# Reading a nanobody interface on a Holdemanella relaxase, swap by swap

Our target was a relaxase/mobilization nuclease domain protein from Holdemanella, or possibly a single domain of it.

Here is the target sequence: MDDLLDKHMNGLLDQRKYLYSRSYKEKDLIAKAKLFKEAKALTPDIKVLRSQIKSLDYIRKRSSKYREYNKQLEQKRNLDKQRA

The site in question lay on helices, a surface rich in lysine and arginine and interspersed with aromatic and other uncharged side chains. The binder was a nanobody of 125 residues.

Here is the starting design: QVQLVESGGGSVQAGGSLRLSCAASGQTFDINAFGWFRQAPGKEREGVAALFKVIGKTYYADSVKGRFTVSLDNAKNTVYLQMNSLKPEDTALYYCAAGDELPLEPFDLEGYDYWGQGTQVTVSA

Structure prediction before any mutation:
């Protein structure tokens, strides 16, 4: 799931870079402005994907802490059984 | 939100050199362009140099070509302006600018979203 979001974001980043590069090479002012506008139009989607990836990383870190806490509780429970 | 802080301004004799720094902080991952602008008393703000990070291109005003060099330290999000062979005509308040998008033209003031407060450069004859 995260790999797909990263791939999608990187795809949009590459497309925006390509469109910007083409716009600055373009001699026809109308075509140049269109390419430039198309490049700029990708930025909101890139920002949303970056925010989504950031949120998933946060959730993943919290889940990892929760799994570690549960593991410590199981170890304590097992030690208490050995003492009994 | 991005904050820009310029440094390195000062006084120098004609023929001398100065290096300006512009440190960007905040949400810097989305910066696509940096620009250096200057404004002399009684004149309009003008473009000096630009670095389009996303496409790896630099641009210079004709008046500074061969004398000024813009560069980026990506790890520090700090852009530099190396100013060599300074002339009295280079005396101005120098501004750093940054944009979430590339401007349509390198020195389009309206294409830059974030601005520093400026650092003074004074070149005496």
């Amino acid at each position: 799931m995260d790999d797909l979001l990263d791939k999608h974001m990187n795809g949009l980043l590459d497309q925006r870079k390509y469109l910007y590069s083409r716009s600055y090479k373009e001699k026809d002012l109308i075509a140049k402005a269109k390419l430039f506008k198309e490049a700029k139009a990708l930025t909101p989607d890139i920002k949303v994907l970056r925010s989504q990836i950031k949120s998933l990383d946060y959730i993943r870190k919290r889940s990892s802490k929760y799994r570690e806490y549960n593991k410590q509780l199981e170890q304590k429970r097992n030690l208490d059984k050995q003492r009994a | 939100q991005v904050q820009l802080v310029e440094s390195g301004g000062g006084s120098v004799q004609a023929g001398g050199s100065l290096r300006l720094s512009c440190a960007a902080s905040g949400q810097t991952f989305d910066i696509n362009a940096f620009g250096w602008f200057r404004q002399a008393p009684g004149k309009e703000r003008e473009g000096v140099a630009a670095l389009f990070k996303v496409i790896g291109k630099t641009y210079y005003a004709d008046s500074v070509k061969g004398r000024f060099t813009v560069s980026l330290d990506n790890a520090k999000n700090t852009v530099y302006l190396q100013m060599n062979s300074l002339k009295p005509e280079d005396t101005a308040l120098y501004y750093c600018a940054a944009g979430d998008e590339l401007p349509l033209e390198p020195f389009d003031l309206e294409g830059y979203d974030y601005w520093g407060q400026g650092t003074q450069v004074t070149v005496s004859a």

Every structure and verdict you will meet came from computation, and no affinity was measured. Numbering runs sequentially along each chain and follows no antibody scheme. A script chose the swaps, making each variant from the best design so far, which we will call the current lead. At first that was the starting design, which the model could not place on the target with confidence.

## 1. L102->F

In the L102->F variant, the predicted bond with the target was weaker than in the current lead. This swap in the binder's CDR3 traded a branched hydrocarbon for a larger, flat ring. Neither design had a dependable pose, so we had no contacts to explain the loss, and leucine stayed.

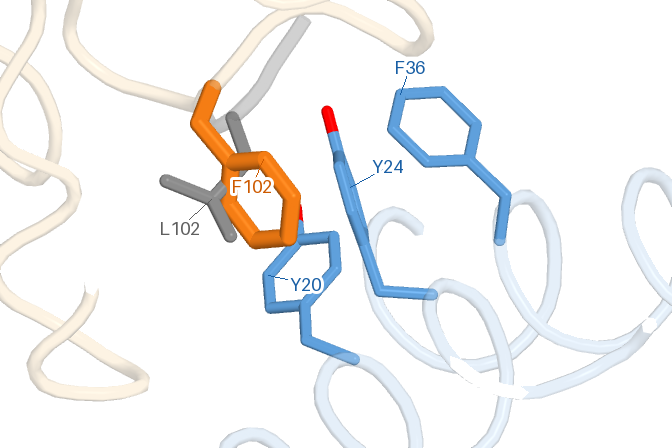
The L102->F swap near target Y20, Y24 and F36, with the old side chain gray, the new one orange and the target's residues blue. Dashes in these pictures mark polar contacts in a single prediction; the description keeps to bonds found in a majority of the models.

## 2. D30->S and L104->P

For D30->S with L104->P, predicted affinity declined from the current lead. The binder lost a negative charge in CDR1 and gained a backbone-restricting proline in CDR3. With the pose still uncertain, we could blame neither swap individually, and both were dropped.

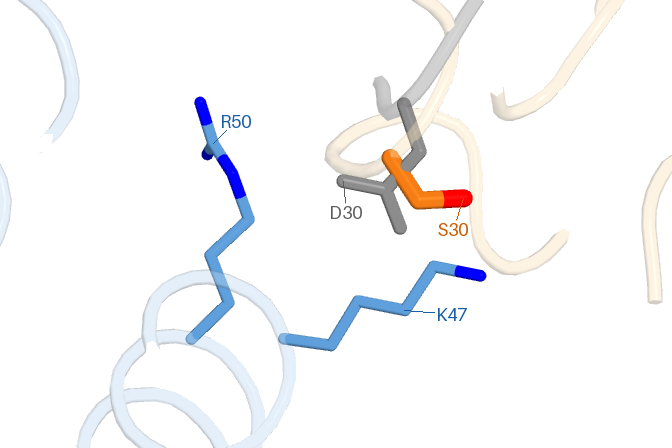
The D30->S swap beside target K47 and R50.

## 3. F52->W

From what the model said, F52->W likely had little effect on binding. This CDR2 position remained aromatic while its ring system grew. No reliable pose emerged, and the lead kept its phenylalanine.

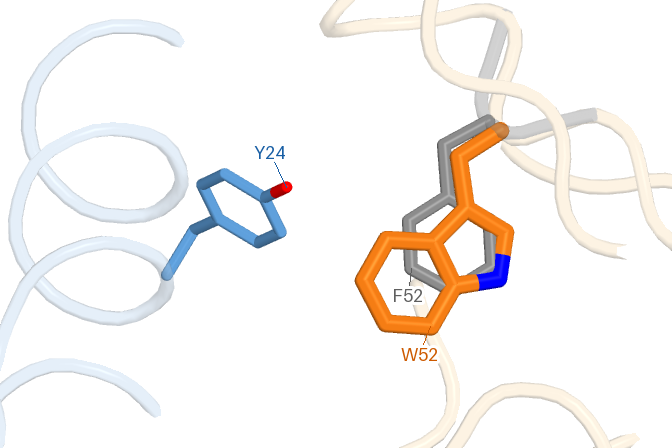
The F52->W swap beside target Y24.

## 4. L102->S

With L102->S, the bond with the target was predicted to be weaker than in the current lead. Small, polar serine offered this CDR3 position little hydrophobic surface. That may have mattered, but without a settled pose we could not tell, and the swap was discarded.

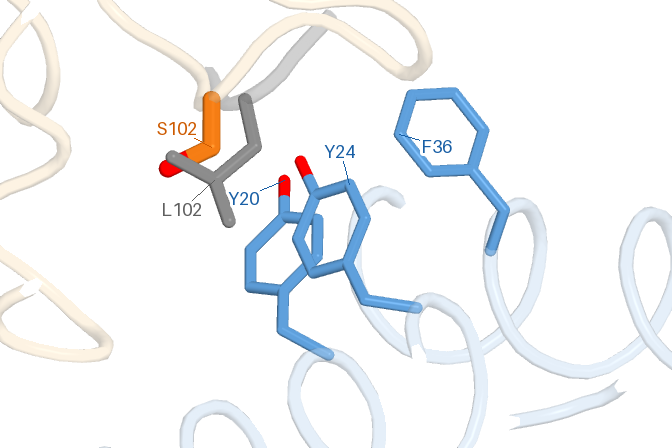
The L102->S swap near target Y20, Y24 and F36.

## 5. D30->G and Y59->W

The affinity forecast for D30->G with Y59->W was a decline from the current lead. Glycine removed an acid and added flexibility in CDR1, while tryptophan enlarged a ring in CDR2. The placement stayed doubtful and the two effects were inseparable, so neither swap was kept.

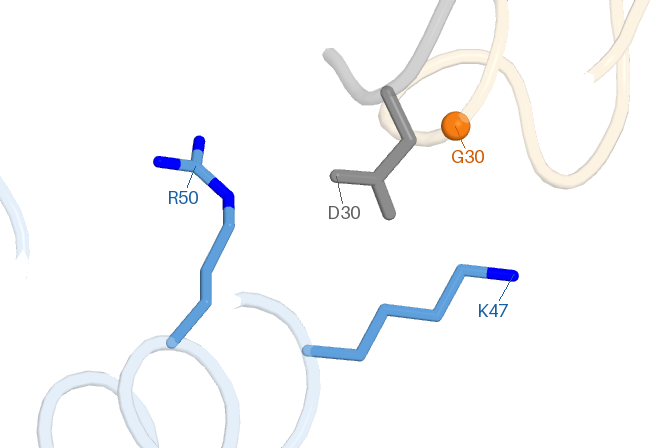
The D30->G swap beside target K47 and R50.

## 6. N32->Y and Y59->G

According to the model, N32->Y with Y59->G likely diminished binding. The binder gained an aromatic ring in CDR1 and gave one up in CDR2. We had no trustworthy contacts to show which mattered, and the lead stood.

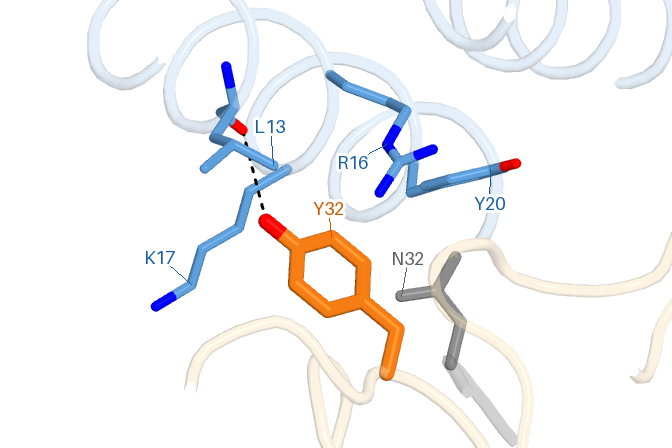
The N32->Y swap among target L13, R16, K17 and Y20.

## 7. L102->Y

The L102->Y variant was predicted to hold the target more weakly than the current lead did. Tyrosine brought a ring and a hydroxyl to CDR3, but no convincing pose. Like phenylalanine, it was set aside.

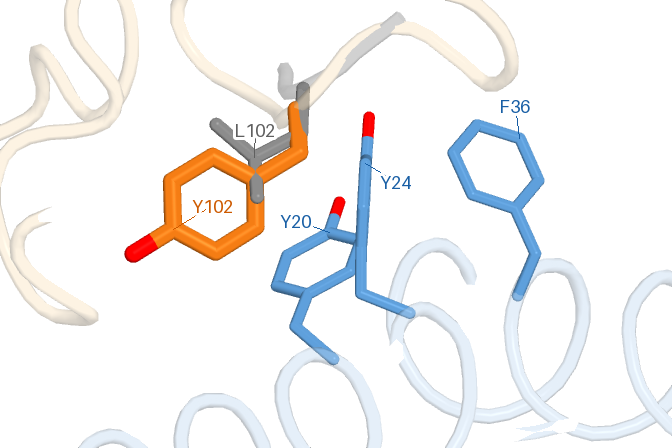
The L102->Y swap near target Y20, Y24 and F36.

## 8. E105->G

For E105->G, expected affinity showed no real departure from the current lead. An entire acidic side chain vanished from CDR3, yet a tie between two uncertainly placed designs told us little about its role. Glutamate remained.

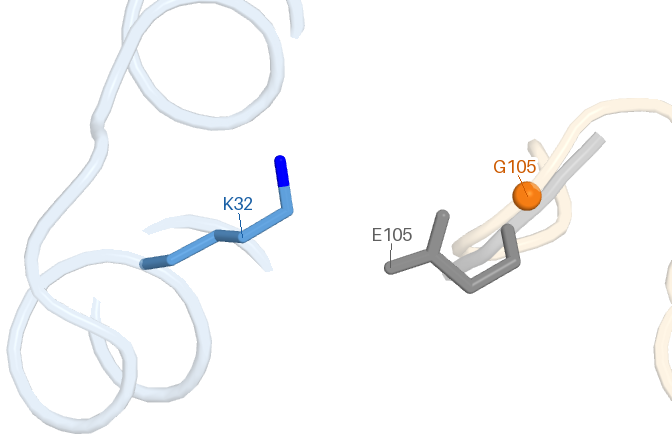
The E105->G swap beside target K32.

## 9. L102->W

In the model's view, L102->W likely weakened binding, and the pose remained unresolved. Leucine had now outperformed serine and three aromatics at this CDR3 position. We could tentatively infer a preference for a medium-sized aliphatic side chain, and leucine stayed.

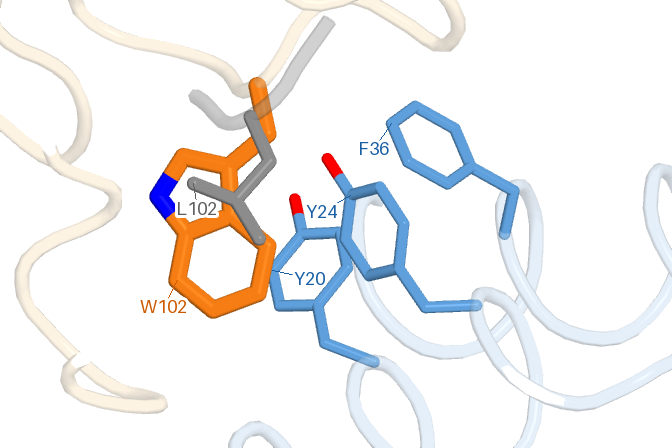
The L102->W swap near target Y20, Y24 and F36.

## 10. F29->D and L104->Y

In the variant combining F29->D and L104->Y, the predicted bond with the target was stronger than in the current lead. Now we had a confident pose to read. In CDR1, the binder's D29 rested against target R50 and formed a salt bridge with target K54. In CDR3, its Y104 lay against target K32 and F36.

Both made chemical sense: an acid complements a basic patch, and a tyrosine ring can cover a phenylalanine and the hydrocarbon stem of a lysine. Because the swaps arrived together, neither could claim the gain alone. Both went into the new lead.

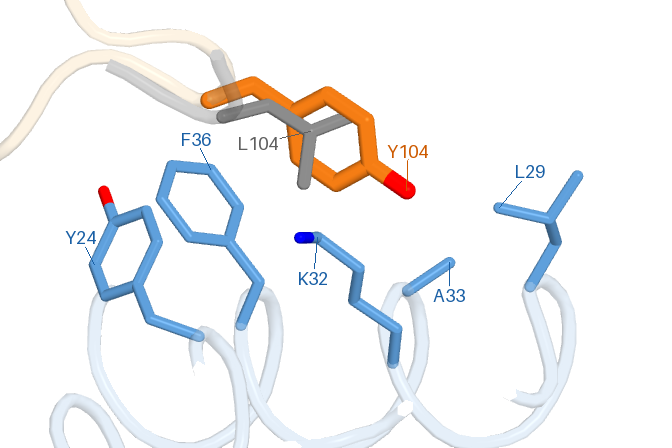
The L104->Y swap among target Y24, L29, K32, A33 and F36.

## 11. D30->Y

Predicted affinity for D30->Y fell far below that of the current lead. The binder's D30, in CDR1, had touched target K47 and made a salt bridge with target R50. With tyrosine there, the model could no longer place the binder confidently.

A bulky, neutral ring probably could not replace that charge pairing. The earlier serine and glycine variants fitted this reading, although each had carried a second swap. We kept aspartate.

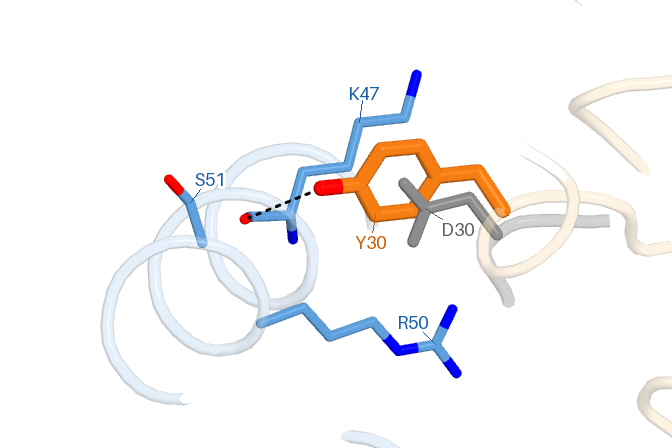
The D30->Y swap beside target K47, R50 and S51.

## 12. F52->T

From what the model said, F52->T likely diminished binding greatly. The binder's F52 had leaned from CDR2 against target Y24, and with threonine the reliable pose disappeared.

Threonine was presumably too short and polar to replace a ring-to-ring contact. Tryptophan's earlier tie was compatible with an aromatic preference, though it came from a design with no clear pose. Phenylalanine stayed.

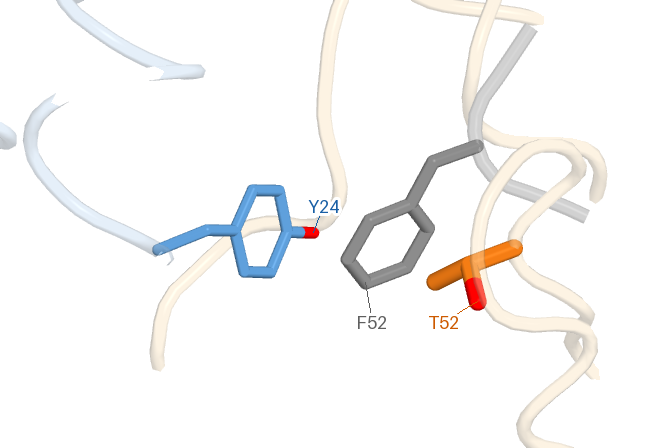
The F52->T swap beside target Y24.

## 13. E101->N

With E101->N, the modelled bond with the target was stronger than in the current lead. Notice that this CDR3 position kept the same partners. Glutamate and asparagine both hydrogen-bonded to target Y20 and T43, and both sat against target K40 and T43.

The differences appeared elsewhere. The backbone of binder Y104 gained a hydrogen bond to target Y24, while binder V54 lost touch with target Y20. The shorter, neutral side chain may have let the loop settle differently, but its own contacts did not explain the gain. N101 joined the lead.

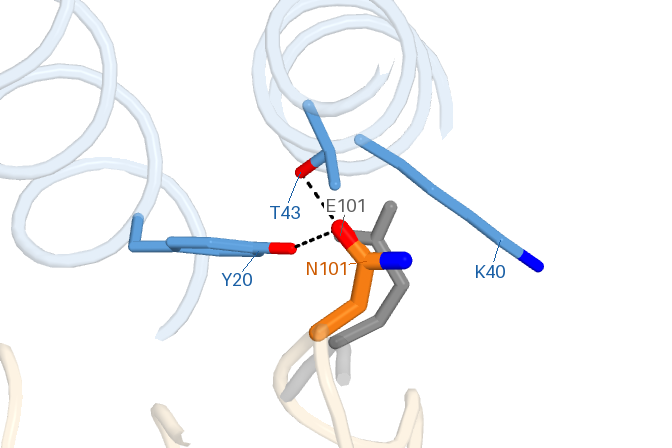
The E101->N swap among target Y20, K40 and T43.

## 14. N101->K

The affinity forecast for N101->K was a steep decline from the current lead. Asparagine had hydrogen-bonded to target Y20 and T43 while lying against target K40, whereas the lysine variant had no dependable pose.

A long, positive side chain would plausibly be repelled by target K40. Lysine also cannot accept hydrogen bonds through its side chain, as glutamate and asparagine both can. Asparagine was retained.

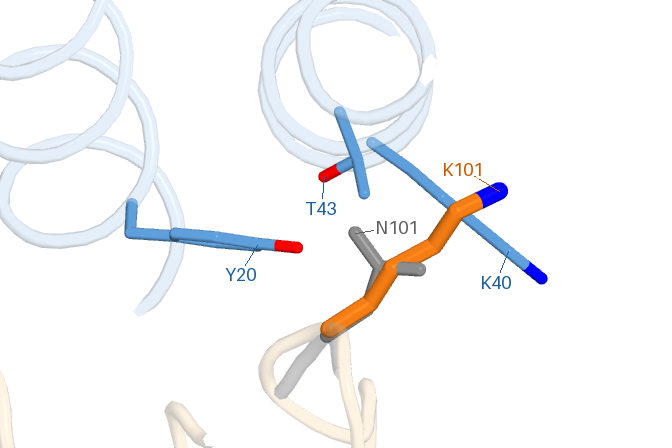
The N101->K swap, with the variant laid onto the earlier design's pose, near target Y20, K40 and T43.

## 15. N32->I

According to the model, N32->I likely enhanced binding by a wide margin. In CDR1, the binder's asparagine had hydrogen-bonded to target R16. Isoleucine gave up that bond and nestled against both R16 and Y20 of the target. Elsewhere, binder Y59 and P106 came into contact with target Y24.

Why might losing a hydrogen bond help? An exposed bond competes with water, while a branched hydrocarbon can bury an arginine's stem and a tyrosine's ring. That snugger fit may have helped seat the other loops. The earlier tyrosine here, paired with Y59->G, had been no clean test of hydrophobicity. I32 entered the lead.

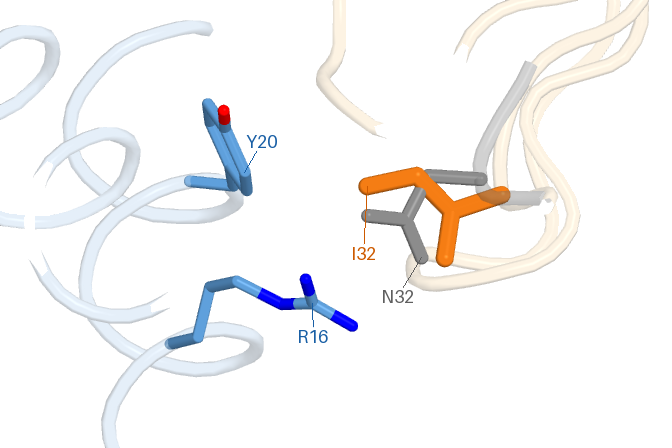
The N32->I swap beside target R16 and Y20.

## 16. I32->Q

In the I32->Q variant, the predicted bond with the target was far weaker than in the current lead. Glutamine still touched target R16 and restored a hydrogen bond to it, but lost isoleucine's contact with target Y20. Binder I55 also came away from target Y20 and S21, and binder Y59 from target Y24.

Both amides had therefore bonded to the arginine, and both had fared much worse than isoleucine. Compact, nonpolar contact seemed to be worth more here, so isoleucine stayed.

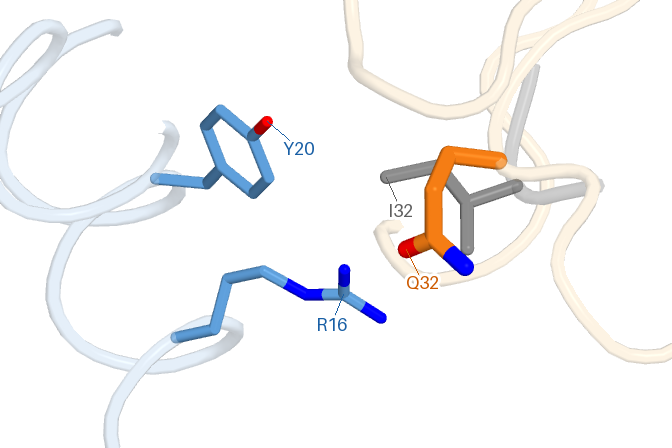
The I32->Q swap beside target R16 and Y20.

## What the predictions favored

The best design overall came from variant 15 and carried F29->D, N32->I, E101->N and L104->Y. It had a confident modelled interface and was predicted to bind far better than the starting design.

Here is its sequence: QVQLVESGGGSVQAGGSLRLSCAASGQTDDIIAFGWFRQAPGKEREGVAALFKVIGKTYYADSVKGRFTVSLDNAKNTVYLQMNSLKPEDTALYYCAAGDNLPYEPFDLEGYDYWGQGTQVTVSA

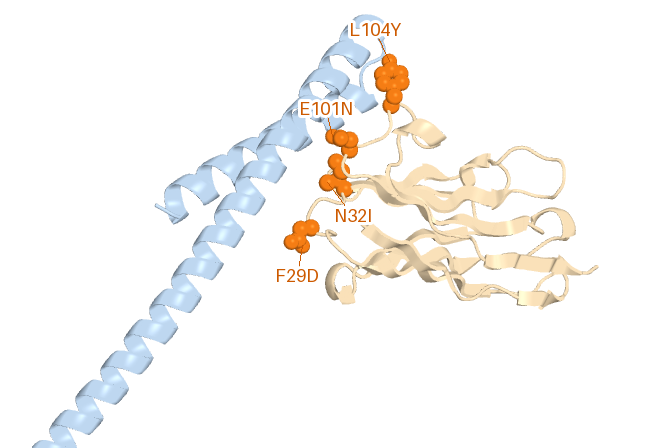
The whole final complex, with the target pale blue, the binder pale orange and the side chains that differ from the start shown as orange spheres.

So what did this target want? First, the predictions favored acids opposite its basic patch. Binder D29, D30 and D100 formed salt bridges with target K54, R50 and K47, respectively. Of these, only D30 was probed on its own.

Second, they favored hydrophobic and aromatic cover around target Y20 and Y24. Binder I32 and I55 met target Y20, binder F52, Y59 and P106 met target Y24, and binder L102 touched both. Nearby, binder V54 met target K17, and binder Y104 covered target K32, A33 and F36.

Third, they favored a short, neutral polar residue at binder position 101, hydrogen-bonded to target Y20 and T43. The CDR3 backbone added bonds of its own, from binder L102 to target Y20 and from binder P103 and Y104 to target Y24.

On the binder, the predictions argued most strongly against tyrosine at 30, an amide at 32, threonine at 52 and lysine at 101. More tentatively, they disfavored aromatics or serine at 102. What they preferred was compact isoleucine and leucine at 32 and 102, rings at 52 and 104, asparagine at 101, and aspartates facing the target's positive charges.